Side-chain changes in a minibinder against an archaeal RNA 2',3'-cyclic phosphodiesterase

The target is RNA 2',3'-cyclic phosphodiesterase from Archaea.

Target sequence: MDVRTFVSIPIPNTSGLDPFMRDLKGIRGIKPSPTAQMHITLKFIGDIPEEKVDVVEECVLKSVSGISKGRISVKGTGAFPNQKAPRIIWAGVETSLPLEKMSADIGSRLEAEGIPFDTKPFKPHITVARVEGRPDISRILHNYSATEFASFICPAVLIMKSELSPKGATHTIMRMCELR

Starting binder: GEVLDYEFELTPFIDENGNTAYIFKATIITDEETITFDDVDVEVSHFDDDGDVEIYVAEDADGNQVILDVELENGEVAEISPIVIHNDDVLFLN

Predicted structure:
């Protein structure tokens, strides 16, 4: 049985995003993401055999070994690919944690184990909404451009299962890889 | 303006950092002109959100862009829709 797998850092308290989400919901074409599932994706892996999840866990544990728990600030706003033609609206990530190194090390270890994964460039962000049509979101992004929505100590990196249904994606924790 | 027709070629390769990158060519016919992107002068950026959305952005030296919005069904490409930014105008197909 294949499982759709990704490696993430969850956002434990998203209530600080409520004003931003309320303003976004007032715009036609905005499809908000469930706040309970908001996260920072460290590595997207995709469909793998369920028996390979233990190998992924070993790769992640080795990649984060010796990395101390650290503060993550959810701050600022943006859009992919850009504000002129937005498709994904996101909240920003500020941290002294070496997220780029962690993501790259996970990828290198997965490659050494022959596990295919997403090789697109790492761009840390938190998806808050998807966009249909051509809404003008520039004012809202500007209004929150310096806002700190949340700040927390990151204790662990999670290995997640994503299940798609007609009702959307459901995320469940498969493994927890603690930082020091 | 309006995009009337287009032709593009996106060829993947693995860059020096182990990341997927692309060589891009395009000819885009609008109601006002023909716009050409040459793979020598175009930088391609690739965006993803947990495998649900794939967005490719080709940008030339003048800041003109082709944005490829990829719709997935069951993890496979179902549709690709171009969006063009040219001279600060956003142009959509049909």
């Amino acid at each position: 049985m294949d499982v759709r797998t990704f490696v993430s850092i969850p956002i434990p308290n998203t209530s600080g995003l409520d004003p931003f989400m309320r303003d976004l919901k007032g715009i036609r074409g905005i499809k908000p993401s469930p706040t309970a599932q908001m996260h920072i994706t460290l590595k997207f892996i995709g469909d793998i055999p369920e028996e390979k999840v233990d190998v992924v866990e070993e790769c992640v544990l080795k990649s984060v070994s010796g990395i101390s728990k650290g503060r993550i600030s959810v701050k600022g706003t943006g859009a992919f690919p850009n504000q002129k033609a937005p498709r994904i609206i996101w909240a920003g990530v500020e941290t002294s944690l070496p997220l780029e190194k962690m993501s790259a090390d996970i990828g290198s270890r997965l490659e050494a184990e022959g596990i295919p994964f997403d090789t697109k460039p790492f761009k840390p962000h938190i998806t808050v909404a998807r966009v249909e049509g051509r809404p003008d979101i520039s004012r809202i992004l500007h209004n929150y451009s310096a806002t700190e929505f949340a700040s927390f100590i990151c204790p662990a990196v999670l290995i997640m299962k994503s299940e798609l249904s007609p009702k959307g994606a459901t995320h469940t924790i498969m493994r927890m890889c603690e930082l020091r | 303006g309006e995009v009337l027709d287009y032709e593009f070629e996106l060829t993947p390769f693995i860059d020096e950092n182990g990341n997927t990158a692309y060589i891009f060519k395009a000819t885009i016919i609008t109601d006002e002109e023909t716009i050409t992107f040459d793979d020598v002068d175009v930088e391609v950026s690739h965006f993803d959100d947990d495998g649900d959305v794939e967005i490719y952005v080709a940008e030339d030296a003048d800041g003109n862009q082709v944005i490829l919005d990829v719709e997935l069904e069951n993890g496979e490409v179902a549709e690709i829709s171009p969006i063009v930014i040219h001279n600060d105008d956003v142009l959509f197909l049909n």

Every structure and binding outcome here comes from computational prediction, and none has been measured.

1. The first mutation is D to P at binder position 49, a loop site where the aspartate hydrogen-bonds to target T127. It yields a binder predicted to grip far more firmly than the starting design, so it is kept. P49 rests against target F44, and its backbone takes over from binder D50 in hydrogen-bonding to target R4. A nonpolar ring probably suits this aromatic neighbor better than a carboxylate does.

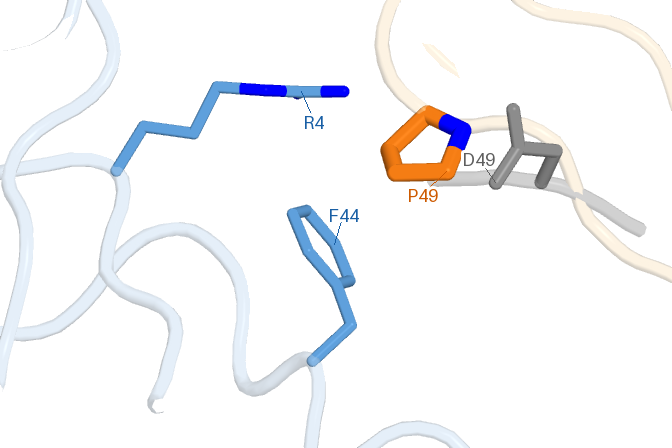
D49P near target R4 and F44, with the old binder laid onto the new pose (old side chain gray, new one orange, target residues blue). In every panel, a dashed line is a polar contact in that particular model; the discussion ignores those that don't recur across predictions.

2. Next come D to W at position 48 and D to Y at position 50. Both aspartates form salt bridges with target R130, while D48 also touches target I88 and D50 meets target A169 and H171. The variant probably binds far worse than the best design so far, and is dropped. It has no reliable modelled pose, so lost charge pairing and excess bulk are only guesses at the cause.

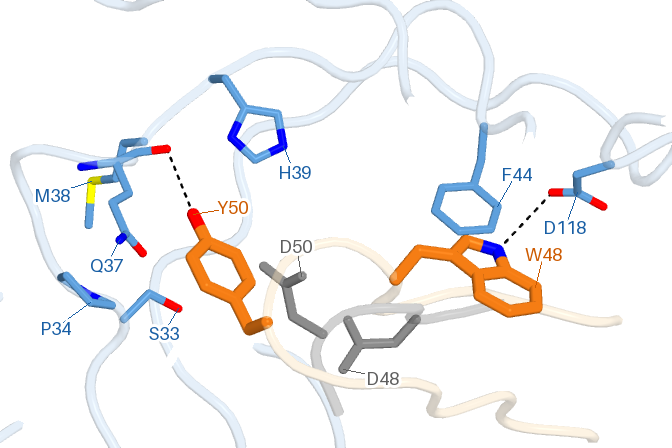
D48W and D50Y, with target S33, P34, Q37, M38, H39, F44 and D118.

3. This round pairs P to V at position 49 with D to N at position 52. P49 contacts target R4 and F44, and D52 grazes target R4 and L164. The variant loses much of its predicted affinity and is set aside. V49 retains the proline's contacts and adds target F6 and T41, but N52 finds no lasting partner, and contacts with target R87 and R134 are lost elsewhere. Removing the charge may matter, though neither mutation is tested alone.

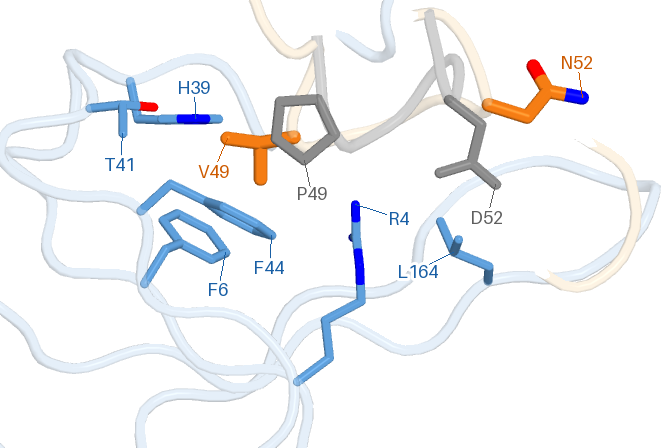
P49V and D52N, with target R4, F6, H39, T41, F44 and L164.

4. The mutations are V to T at position 57, which brushes target P81, and S to L at position 81, which has no regular target contact. Predicted affinity is higher than for the best design so far, and both are carried forward. T57 settles against target P81, binder L81 grazes target R87, and binder I83 now leans on that arginine too. Closer packing may explain the gain, but the credit cannot be divided.

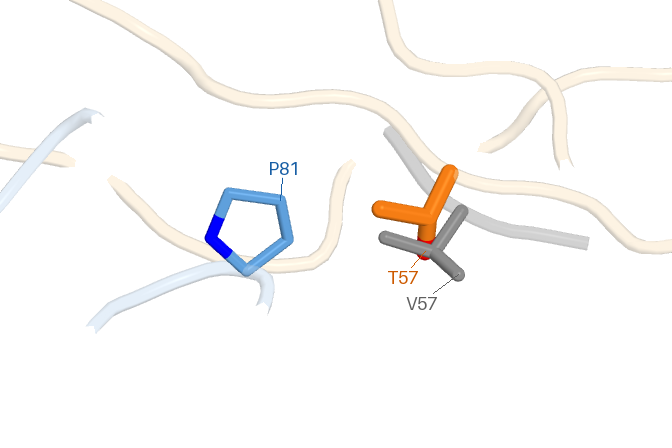
V57T beside target P81.

5. E to Q at position 54 neutralizes a strand residue that lightly touches target K120. With this change, the best design so far is expected to remain the better binder, so E54 stays. Q54 holds no consistent contact, and binder I55 loses target F80. The glutamate may supply a useful attraction to the lysine even without close contact.

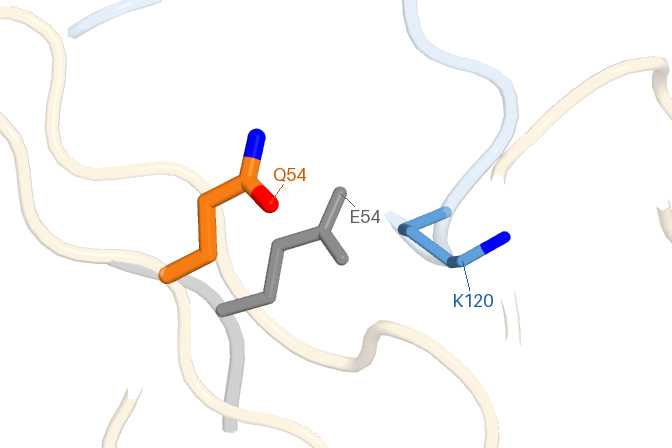
E54Q and target K120.

6. P to F at position 49 replaces the proline lying against target F44. Predicted binding stays about level, and proline is retained. F49 keeps the backbone hydrogen bond to target R4 and touches target F6, T41 and F44. The site seems to accept quite different nonpolar side chains, without rewarding the extra size.

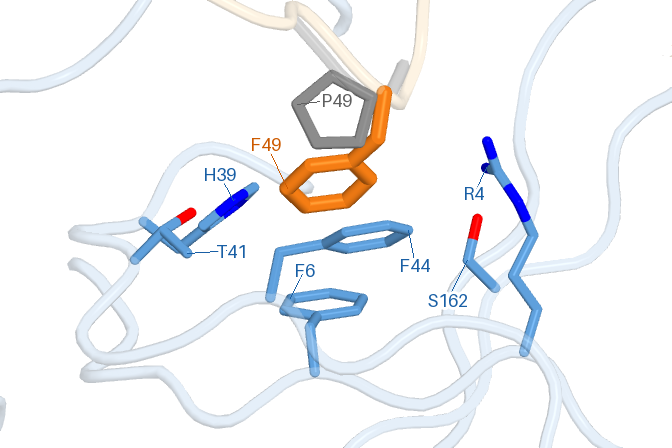
P49F among target R4, F6, H39, T41, F44 and S162.

7. S to E at position 45 alters a strand residue that just reaches target K123. The resulting binder is modelled to hold the target less firmly, and is not kept. E45 forms a salt bridge with that lysine, but binder I55 again leaves target F80. The new charge pair may be worth less than the lost packing.

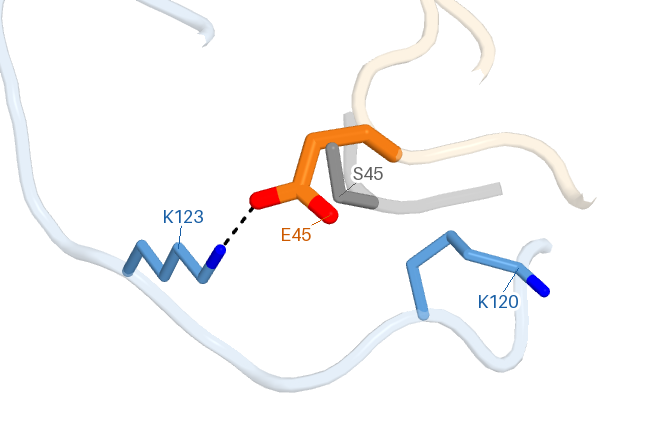
S45E with target K120 and K123.

8. F to I at position 8 comes with F to L at position 92. F8 has no stable target contact, while F92 lies against target R134. The variant probably binds about equally, and neither mutation is adopted. I8 still has no partner, L92 touches target G133 and R134, and binder V90 replaces binder N94 in hydrogen-bonding to that arginine. Leucine apparently covers much the same ground as the ring.

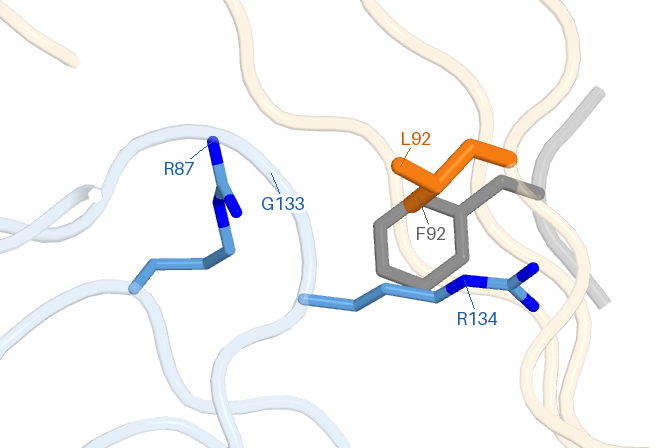
F92L with target R87, G133 and R134.

9. Here the mutations are V to Y at position 44, which sits against target K120, and L to Y at position 81, which skims target R87. The variant suffers a large predicted loss of affinity and is discarded. Y44 touches target K120 and P121, while Y81 makes no lasting contact. Binder I55 loses target F80 and binder V90 loses target K84, suggesting that one or both rings disturb the wider fit.

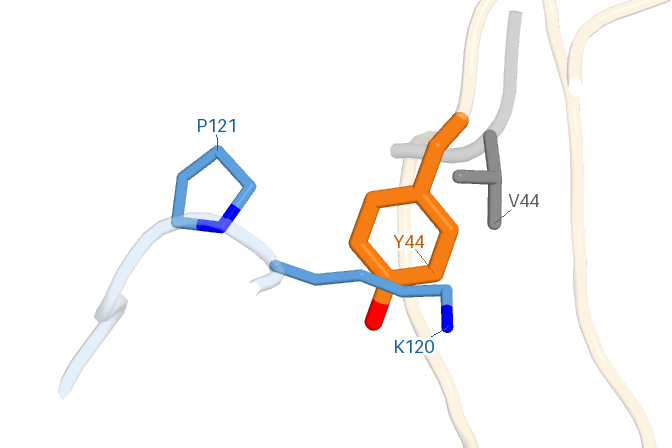
V44Y beside target K120 and P121.

10. S to L at position 45 is combined with I to Y at position 55. S45 grazes target K123, and I55 nestles against target F80, P81 and R87. Computed affinity is far lower than for the best design so far, which stands. Y55 contacts target R87 and I88 but neither F80 nor P81, and L45 now meets target P81 while binder T57 loses it. Tyrosine may fit this patch poorly, although the leucine could also be responsible.

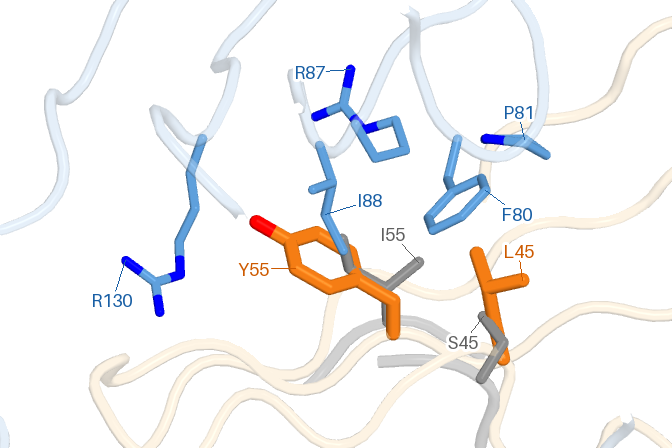
S45L and I55Y with target F80, P81, R87, I88 and R130, the old binder laid onto the new pose.

11. Q to T at position 65 shortens a side chain that hydrogen-bonds to target N82. The variant is expected to roughly match the best design so far, so Q65 remains. T65 only brushes the asparagine, which suggests that this hydrogen bond contributes little.

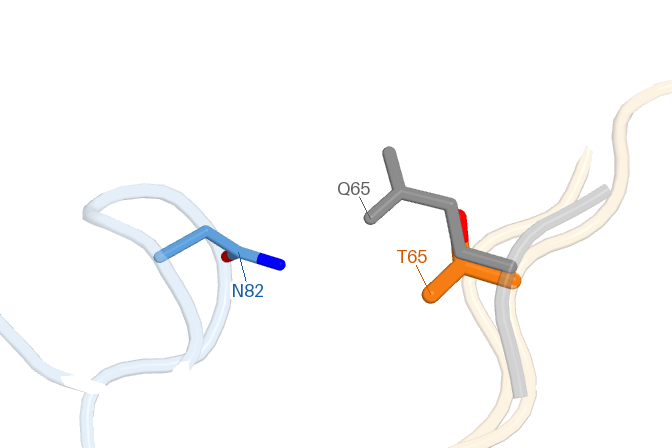
Q65T next to target N82.

12. I to V at position 67 accompanies D to G at position 69. I67 touches target P81, and D69 lies along target R87, forming a salt bridge. Predicted binding drops sharply, and both are rejected. V67 still reaches the proline, but G69 hardly meets the arginine, and the pose shifts, breaking the bond from binder P49 to target R4. The missing salt bridge and a flexible glycine within a strand are plausible causes, though the valine's share is unknown.

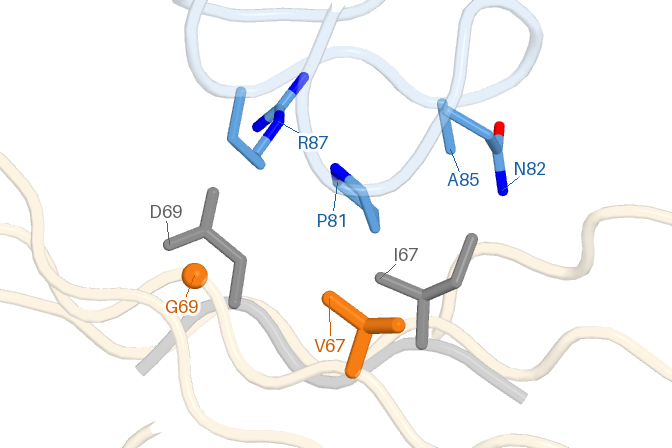
I67V and D69G with target P81, N82, A85 and R87.

13. This round makes D to Y at position 52 and N to D at position 94. In the best design so far, D52 pairs with target R4 and touches target L164, while N94 hydrogen-bonds to target R134. The pair yields a weaker predicted grip and is left behind. Y52 lies against target R130 and G168, and D94 forms a salt bridge with target R134. The pose shifts, and binder D48 loses target I88 and R130. As in round 3, losing the acid at 52 may hurt, but it is again not isolated.

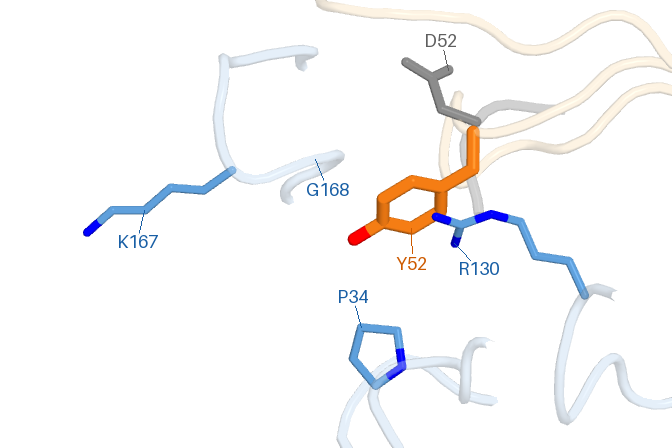
D52Y with target P34, R130, K167 and G168, the old binder laid onto the new pose.

14. H to I at position 46 replaces a strand residue resting on target F80. The variant probably binds far worse, so H46 stays. No trustworthy pose emerges to explain why, but the flat histidine ring may suit the phenylalanine in a way that a branched side chain cannot.

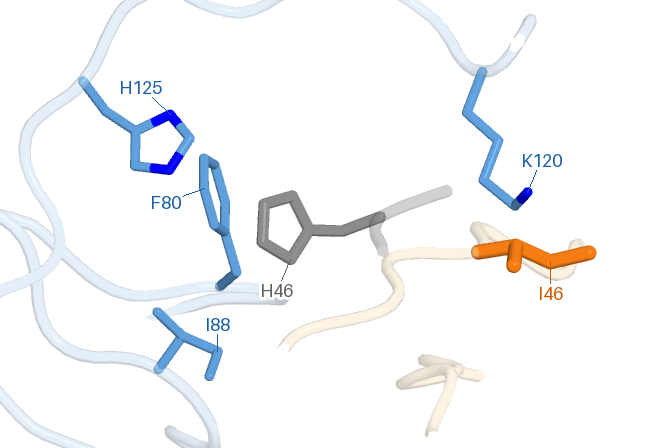
H46I laid onto the earlier design's pose, with target F80, I88, K120 and H125.

15. G to F at position 51 changes a loop residue in marginal contact with target R130. The variant gains predicted affinity and is kept. F51 lies against target K31, S33, T127, A129 and R130. Binder D48 trades its salt bridge with target R130 for a hydrogen bond to target T127, and binder V53 and D69 now engage that arginine. The ring likely fills space that glycine leaves empty.

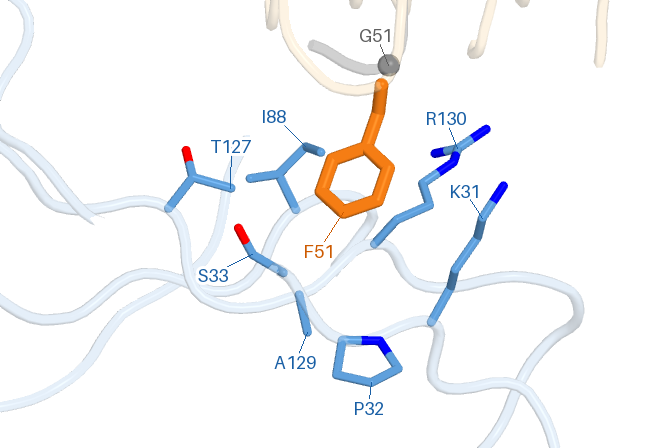
G51F with target K31, P32, S33, I88, T127, A129 and R130.

The best design overall comes from round 15 and is predicted to bind far better than the start. It carries D to P at position 49, G to F at position 51, V to T at position 57 and S to L at position 81.

Final binder: GEVLDYEFELTPFIDENGNTAYIFKATIITDEETITFDDVDVEVSHFDPDFDVEIYTAEDADGNQVILDVELENGEVAEILPIVIHNDDVLFLN

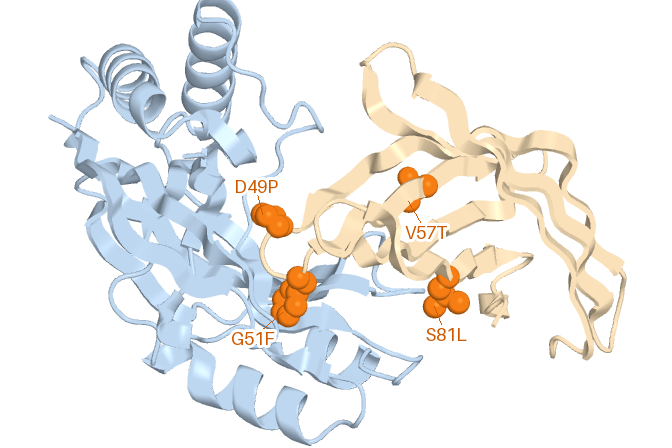
The final complex, target pale blue and binder pale orange, with side chains that differ from the start as orange spheres.

For this target, the predictions favor a binder loop with a nonpolar residue at 49 (proline or phenylalanine) against target F44, and phenylalanine at 51 beside target A129 and R130. On the binder's strands, they favor H46 and I55 against target F80, with T57 and I67 on target P81, although T57 is supported only together with binder L81. Acidic residues at binder positions 48, 50, 52 and 69 appear to suit a surface bearing target R4, R87 and R130, on the evidence of paired mutations, and binder E54 is preferred to glutamine. Binder positions 8, 65 and 92 tolerate the substitutions tried. The predictions argue against stripping those acids, or accepting a new contact at the expense of packing on target F80: every variant in which binder residue 55 leaves that ring is predicted to bind worse.